Biochemist: The target is the molecular chaperone GroEL from an unclassified Roseovarius, possibly just one domain: MSNALNGFFDAWSETDPAGQLILIAKAVAKNARYADPRTDGVEGVEDIAAYVAQFAQMAPGATAEVIASETRDGVTRATVRFAMPGGMEQLGQYFAETDAAGLLTRIVGFKGTGGE

The starting binder is a nanobody, numbered sequentially along its chain: QVQLQESGGGLVQAGGSLRLSCAASGTIPKDNVMGWYRQAPGKERELVASITSSGFAAYADSVKGRFTISRDNAKNTVYLQMNSLKPEDTAVYYCAVAELGKLNPGDYFDYWGQGTQVTVSS

Co-folded model of the target and the binder:
């Protein structure tokens, strides 16, 4: 269970861009790389924060919560629940790596929980 | 250990402008985010603006277009230019610093100043 990964997804629940920037900056390494089905990859604190701000504009009031995680050999597999106003939910599966200080260096997201 | 000292607060009429300054001293993290939050009487703290060391700024929706955050890294100073002020902007404004790579804060920022009063009369 990574404090950095929880902090990262707290930014996805944040409504104010000023808060999103701070939460991302405290969770990720300077040259962290993030990817999911909607982007080929975003690198760095500022670009990741901008991507999260774009999500917040497309899905106002949405939240993201790590509901399960497991870490093995420096790789965390996490299930993230995205909840929309009105009750709609989606699950994502995320894989994350951290540096020696515990900051996220790579985050890769997939739709659903995998396979079946 | 970081010390923060705000200045530039005061009384101003609605529609007016103020410029807040905050000088940081002590052991200042090289990688940081500086910013401002405010607290009006009886209300919870509100994050106003934040800015990275490279100058990337972000704003709360309530002040976007009216407030501009900037910083002078050589002086370890952050500024908040507040234009088109409204009575609802009345608050104590706090300068703050967040240390990058510090995992367990209970808050956005790790260090805060004592605040400066901004009062906007109608």
């Amino acid at each position: 269970m990574s404090n950095a990964l929880n902090g990262f997804f707290d930014a996805w629940s944040e409504t104010d861009p000023a808060g999103q920037l701070i939460l991302i900056a405290k969770a990720v390494a300077k040259n962290a790389r993030y990817a999911d089905p909607r982007t080929d990859g975003v690198e760095g604190v500022e670009d990741i924060a901008a991507y999260v701000a774009q999500f917040a504009q497309m899905a106002p009031g949405a939240t993201a919560e790590v509901i399960a995680s497991e870490t093995r050999d420096g790789v965390t597999r996490a299930t993230v629940r995205f909840a929309m106003p009105g009750g709609m939910e989606q699950l994502g599966q995320y894989f994350a790596e951290t540096d020696a200080a515990g900051l996220l260096t790579r985050i890769v997201g997939f739709k659903g929980t995998g396979g079946e | 250990q970081v010390q923060l000292q705000e200045s530039g607060g005061g009384l101003v009429q609605a529609g007016g402008s103020l410029r807040l300054s905050c000088a940081a001293s002590g052991t200042i993290p090289k990688d940081n985010v500086m910013g401002w939050y405010r607290q009006a009487p009886g209300k919870e703290r509100e994050l106003v603006a934040s800015i990275t060391s490279s100058g990337f700024a972000a704003y709360a929706d309530s002040v976007k277009g009216r407030f501009t955050i900037s910083r002078d890294n050589a002086k370890n100073t952050v500024y908040l230019q507040m234009n088109s002020l409204k009575p609802e902007d009345t608050a104590v404004y706090y300068c703050a610093v967040a240390e990058l790579g510090k995992l367990n804060p209970g808050d956005y920022f790790d260090y805060w100043g004592q605040g400066t009063q901004v009062t906007v009369s109608s």

Where does it sit?

Structural biologist: Mainly against the target helix containing Ala18, Leu21, Ile22, Ala25 and Lys26, reaching Glu46 on another helix. All the structures and binding changes here come from computation, with nothing measured. Mutated residues are always the nanobody's, and the partners they touch are the target's.

Biochemist: What does serine 50 to arginine do?

Structural biologist: Ser50, in CDR2, hydrogen-bonds to the backbone of target Ala18 and rests against Ala18 and Ile22. Computed binding goes down sharply, and no reliable pose emerges. A long, charged side chain probably cannot fit so close to the helix.

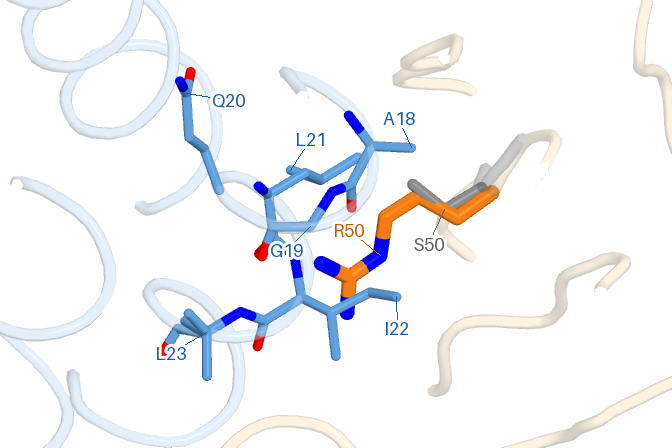
Serine 50 to arginine, overlaid on the earlier pose near target Ala18 and Ile22, with the old side chain gray, the new one orange and target residues blue. In every panel, a dashed line is a polar contact in that particular model; the text counts only contacts that most of the models share.

Biochemist: How about glycine 101 to leucine, proline 105 to threonine, aspartate 107 to glutamate and tyrosine 108 to leucine?

Structural biologist: All lie in CDR3. Gly101 and Asp107 graze the target, Pro105 leans on Lys26, and Tyr108 hydrogen-bonds to Glu14 while covering Gly19, Ile22 and Leu23. The set is predicted to diminish binding greatly, leaving the placement uncertain. Lost aromatic packing or an altered loop shape could be responsible.

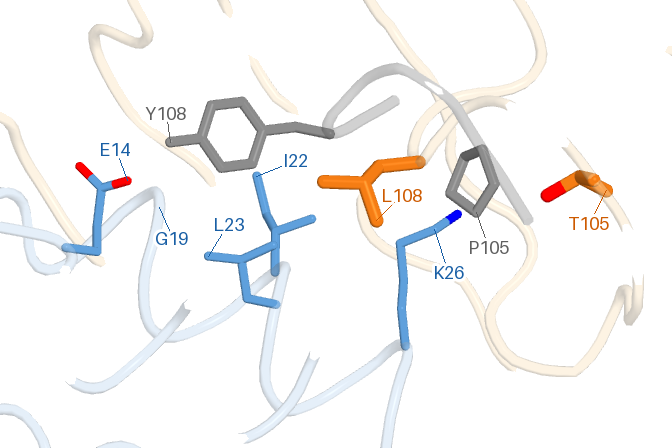
Tyrosine 108 to leucine and proline 105 to threonine, overlaid on the earlier pose near target Glu14, Ile22 and Lys26.

Biochemist: And valine 33 to leucine?

Structural biologist: Val33, in CDR1, only brushes target Ile22 and Ala25. Computed binding goes up, making this candidate the current lead. Leu33 packs against Leu21 and Ile22, so its extra reach probably fills a hydrophobic gap. The binder's Asp61 also gains a backbone hydrogen bond to target Asp16, though its Leu47 and Ser50 lose Ile22, and its Tyr108 loses Glu14.

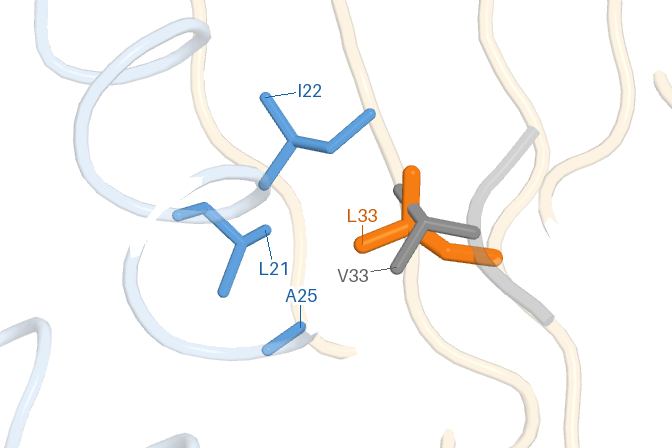
Valine 33 to leucine, with target Leu21, Ile22 and Ala25.

Biochemist: What about threonine 52 to tyrosine?

Structural biologist: Thr52, in CDR2, touches target Leu21 and hydrogen-bonds to Glu46. Predicted binding is about the same, so the current lead stays. The ring lies against Val45 and Glu46, perhaps just compensating for the lost hydrogen bond.

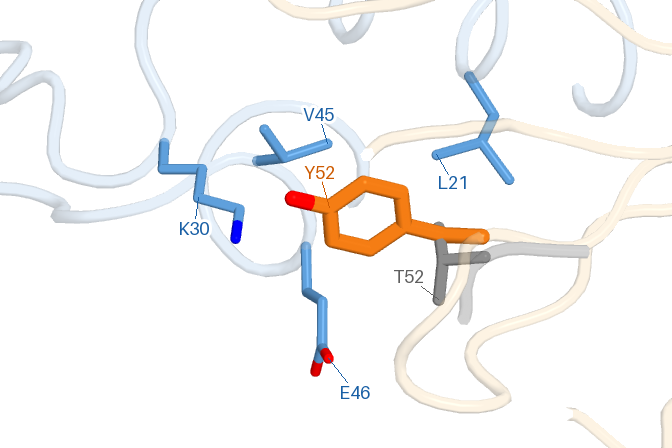
Threonine 52 to tyrosine, with target Leu21, Val45 and Glu46.

Biochemist: Take tyrosine 108 to leucine with aspartate 110 to asparagine.

Structural biologist: Tyr108 covers target Ile22 and Leu23, with a backbone hydrogen bond to Lys26, and Asp110 forms a salt bridge with that lysine. Computed binding goes down steeply, without a dependable pose. Removing both a ring and a charge may loosen CDR3's hold, but their effects cannot be separated.

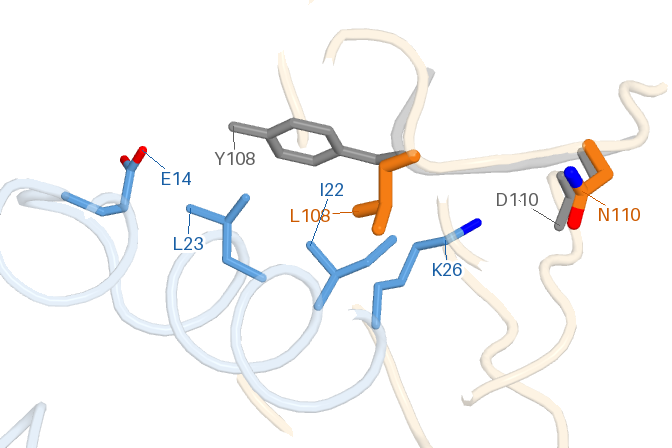
Tyrosine 108 to leucine and aspartate 110 to asparagine, overlaid on the earlier pose near target Ile22, Leu23 and Lys26.

Biochemist: And threonine 52 to glutamine with glycine 101 to serine?

Structural biologist: Thr52 has its contacts with target Leu21 and Glu46, while Gly101 skims Ala101 and the target's Leu103. The pair is predicted to diminish binding severely, and the binder finds no clear position. Flexible glutamine may pack poorly here, or the loop may need glycine's backbone freedom.

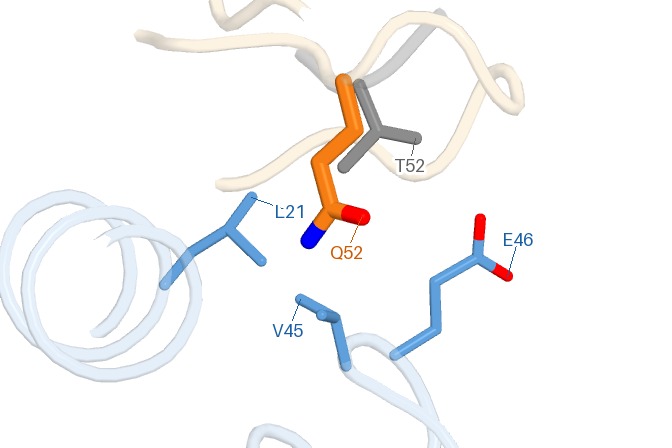
Threonine 52 to glutamine, overlaid on the earlier pose near target Leu21, Val45 and Glu46.

Biochemist: Consider leucine 33 to isoleucine, phenylalanine 56 to tyrosine, leucine 103 to glycine and aspartate 107 to arginine.

Structural biologist: Leu33 contacts target Leu21 and Ile22, and Phe56, in CDR2, contacts Leu21 and Glu46. The binder's Leu103, in CDR3, meets Ala4 and the target's own Leu103, while Asp107 grazes Lys26. Computed binding holds roughly level, and the current lead remains. Ile33 and Tyr56 preserve the old contacts, with Ile33 adding Ala25. Gly103 gives up packing, while Arg107 gains a backbone hydrogen bond to Lys26, so gains and losses may cancel.

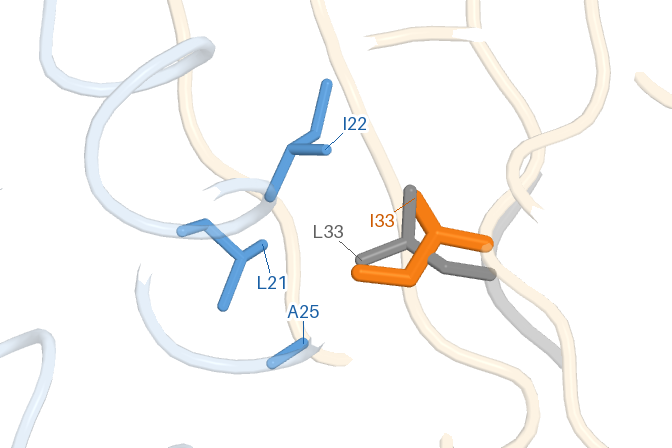
Leucine 33 to isoleucine, with target Leu21, Ile22 and Ala25.

Biochemist: What of leucine 33 to glutamate, tyrosine 59 to aspartate, asparagine 104 to leucine and phenylalanine 109 to asparagine?

Structural biologist: Leu33 and CDR3's Phe109 both press on target Ile22. Tyr59, in CDR2, lightly touches Pro17 and Ala18, and Asn104 skims Lys26. Down goes computed binding, by a wide margin, with no trustworthy pose. Putting polar groups against the greasy Ile22 is a plausible cause, although any of the mutations could contribute.

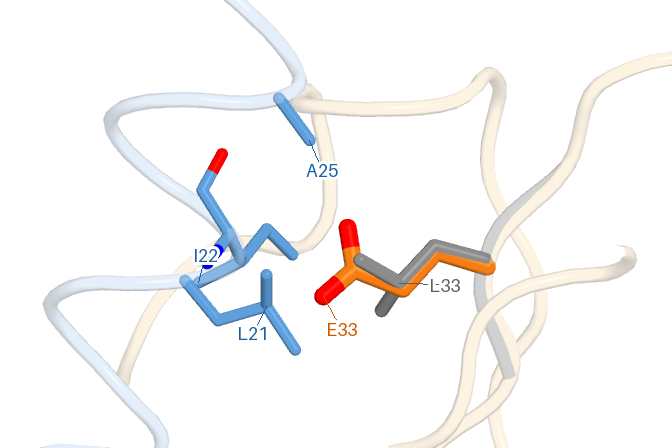
Leucine 33 to glutamate, overlaid on the earlier pose near target Leu21, Ile22 and Ala25.

Biochemist: And serine 54 to tyrosine with aspartate 107 to glutamate?

Structural biologist: Ser54, in CDR2, hydrogen-bonds to target Glu46, while Asp107 hardly reaches Lys26. This candidate is predicted to diminish binding. The pose shifts: Tyr54 lies against Lys30 and Val45, and Glu107 remains peripheral. The binder's Leu33 and Thr52 lose Leu21, and its Ser50 loses the bond to Ala18. The bulky ring may pull the binder off its seat.

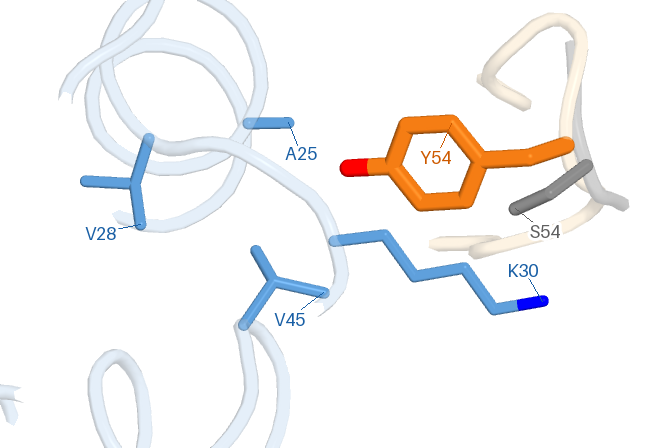
Serine 54 to tyrosine, with the old binder overlaid on the new pose near target Lys30 and Val45.

Biochemist: How about threonine 52 to glutamine, phenylalanine 56 to leucine, alanine 58 to leucine and leucine 103 to isoleucine?

Structural biologist: Thr52, Phe56 and Ala58 all touch target Leu21, the first two also Glu46 and the third Pro17. The binder's Leu103 meets target Ala4 and Leu103. Computed binding goes down heavily, and no convincing pose remains. Reshaping so much of CDR2 may spoil its fit around Leu21. Both glutamine 52 candidates fare badly, but neither isolates that mutation.

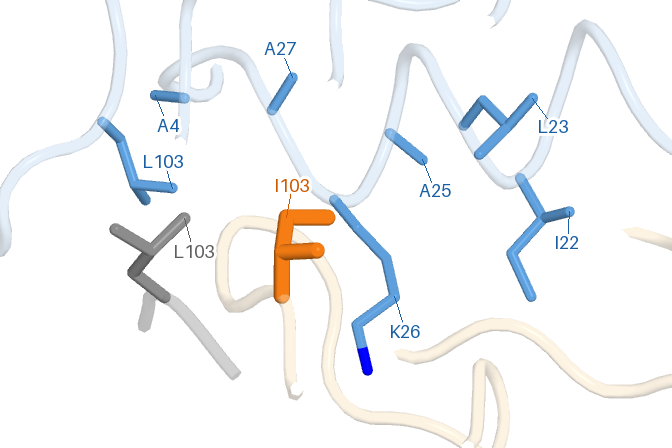
Leucine 103 to isoleucine, overlaid on the earlier pose near target Ala4, Lys26 and Leu103.

Biochemist: Take proline 29 to serine, threonine 52 to tyrosine, tyrosine 59 to asparagine and leucine 103 to valine.

Structural biologist: Pro29, in CDR1, has no stable contact. Thr52 touches target Leu21 and Glu46, Tyr59 brushes Pro17 and Ala18, and the binder's Leu103 meets target Ala4 and Leu103. Together the mutations are predicted to boost binding, and all enter the current lead. Tyr52 packs against Leu21 and Val45, and Val103 against Gly102 and Leu103, while Ser29 and Asn59 contribute little contact. The binder's Leu47 and Ser50 regain Ile22, though its Asp110 loses the salt bridge. Tyr52 alone was neutral, so the gain probably involves the other mutations.

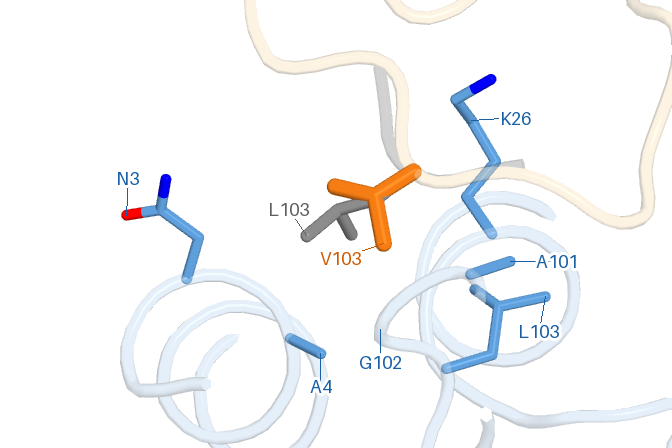
Leucine 103 to valine, with target Ala4, Gly102 and Leu103.

Biochemist: What does leucine 33 to isoleucine do by itself?

Structural biologist: Leu33 now contacts target Leu21, Ile22 and Ala25. Predicted binding is essentially unchanged, so leucine stays. Isoleucine reaches the same partners, suggesting that size and hydrophobicity matter more than branching.

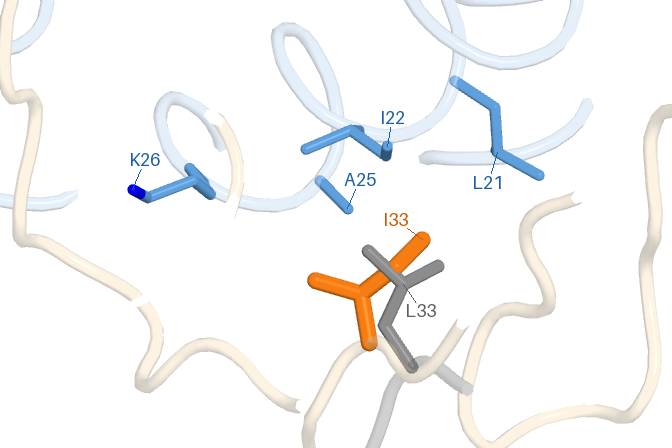
Leucine 33 to isoleucine, with target Leu21, Ile22, Ala25 and Lys26.

Biochemist: And tyrosine 52 to threonine with asparagine 59 to tyrosine?

Structural biologist: Tyr52 rests on target Leu21 and Val45, while Asn59 skims Asp16, Pro17 and Ala18. Restoring the original residues is predicted to diminish binding greatly. Thr52 recovers its hydrogen bond to Glu46 but lacks the Val45 contact, Tyr59 stays marginal, and the binder's Leu47 and Ser50 lose Ile22. Tyr52, Asn59 or both evidently matter in this setting, though the contacts hardly explain so large a drop.

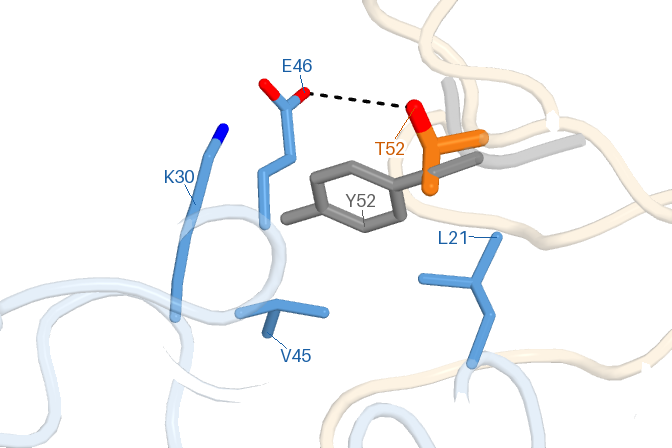
Tyrosine 52 to threonine, with target Leu21, Val45 and Glu46.

Biochemist: What about leucine 33 to alanine with alanine 57 to arginine?

Structural biologist: Leu33 covers target Leu21, Ile22 and Ala25, whereas Ala57, in CDR2, just grazes Leu21. Computed binding goes down. Ala33 scarcely reaches Ile22 and Ala25, and Arg57 makes only the same faint contact as before. A gap at position 33 seems the likelier cause.

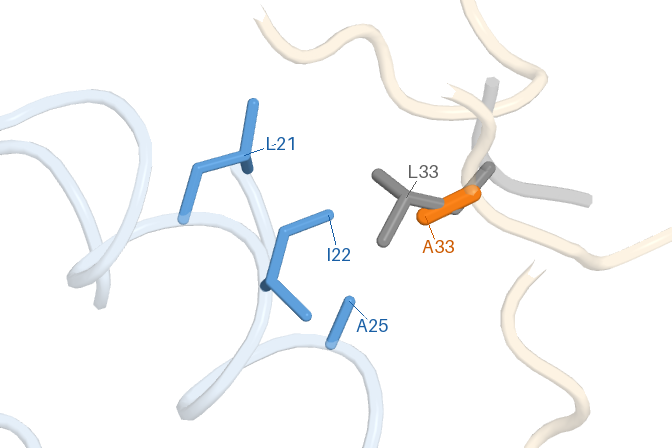
Leucine 33 to alanine, with target Leu21, Ile22 and Ala25.

Biochemist: And serine 50 to glycine with leucine 100 to tyrosine?

Structural biologist: Ser50 bonds to the backbone of target Ala18 and touches Ile22, while Leu100, in CDR3, rests on Ala25. Computed binding goes up, and this becomes the current lead. Tyr100 packs against Lys30, Val45 and Glu46 and hydrogen-bonds to Glu46, while Gly50 makes only light contact. The binder's Tyr52 gains hydrogen bonds to the backbone of Leu21 and Ala25, and its Asp31 a salt bridge with Lys30. Tyrosine's reach and glycine's small size may both help it settle.

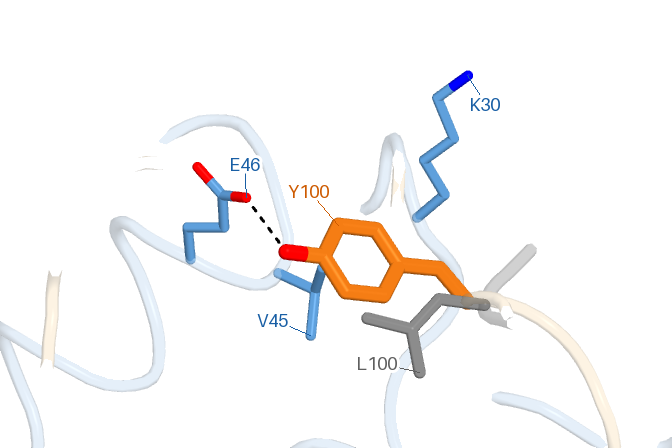
Leucine 100 to tyrosine, with the old binder overlaid on the new pose near target Lys30, Val45 and Glu46.

Biochemist: Consider tyrosine 52 to tryptophan, tyrosine 100 to leucine, glycine 106 to leucine and phenylalanine 109 to glutamate.

Structural biologist: Tyr52 sits among target Leu21, Ala25, Glu46 and Ala49, and Tyr100 spans Lys30, Val45 and Glu46. Gly106's backbone bonds to Lys26, and Phe109 covers Ile22. This set is predicted to diminish binding drastically, leaving the pose unresolved. Losing both tyrosine hydroxyls and placing a charge beside Ile22 could each be costly.

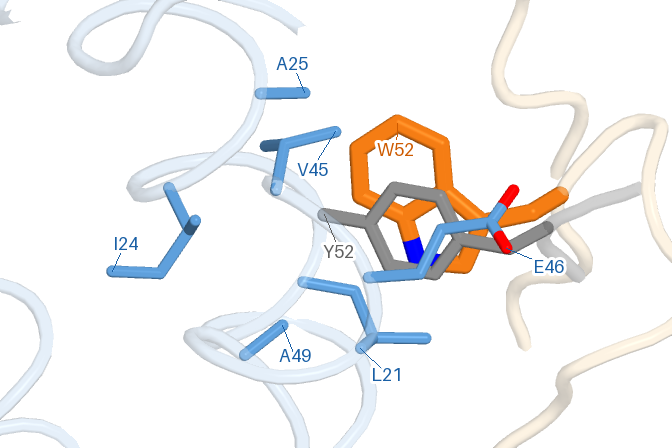
Tyrosine 52 to tryptophan, overlaid on the earlier pose near target Leu21, Ala25, Glu46 and Ala49.

Biochemist: How about leucine 33 to phenylalanine, tyrosine 52 to glutamate, serine 54 to asparagine and phenylalanine 109 to methionine?

Structural biologist: Leu33 and Phe109 share target Ile22, Tyr52 bonds to the backbone of Leu21 and Ala25, and Ser54 bonds to Glu46. Computed binding goes down a long way, with no credible pose. Glu52 may be repelled by target Glu46, and Phe33 may be too bulky, but neither is tested alone.

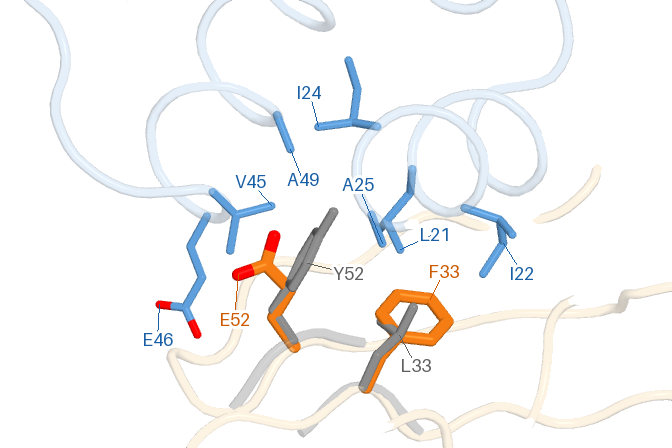
Tyrosine 52 to glutamate and leucine 33 to phenylalanine, overlaid on the earlier pose near target Leu21, Ile22 and Glu46.

Biochemist: Which candidate is best overall?

Structural biologist: The one carrying Ser29, Leu33, Gly50, Tyr52, Asn59, Tyr100 and Val103. Its modelled interface is confident, and its predicted binding is far above the starting design's. Its sequence is: QVQLQESGGGLVQAGGSLRLSCAASGTISKDNLMGWYRQAPGKERELVAGIYSSGFAANADSVKGRFTISRDNAKNTVYLQMNSLKPEDTAVYYCAVAEYGKVNPGDYFDYWGQGTQVTVSS

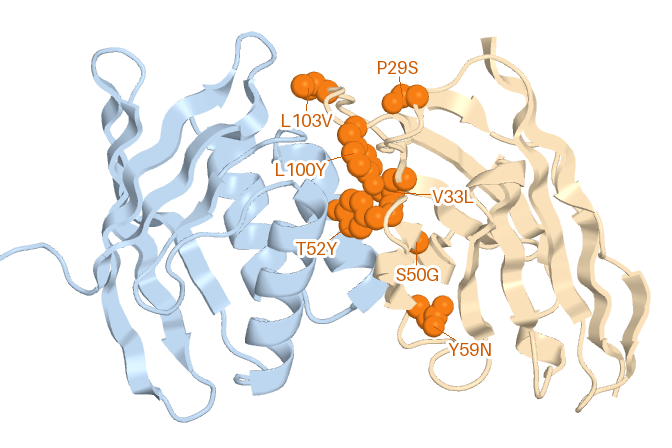
The final complex, with the target pale blue, the binder pale orange and side chains that differ from the start as orange spheres.

Biochemist: So what does this target want from a binder?

Structural biologist: The predictions favor hydrophobic cover over target Leu21 and Ile22, from leucine or isoleucine at binder position 33, supported by Leu47, Phe56 and Phe109. They favor a small residue at 50, and tyrosines at 52 and 100 that combine packing with hydrogen bonds to the helix backbone and Glu46, respectively. Around that core, binder Ser53 and Ser54 bond to target Glu46, Asp31 pairs with Lys30, and Tyr108 lies over Ala25 and Lys26.

They disfavor arginine at 50 and, less certainly because those mutations come in groups, charges facing Ile22, alanine or phenylalanine at 33, bulk at 54, glutamine, glutamate or tryptophan at 52, and loss of the ring at 108.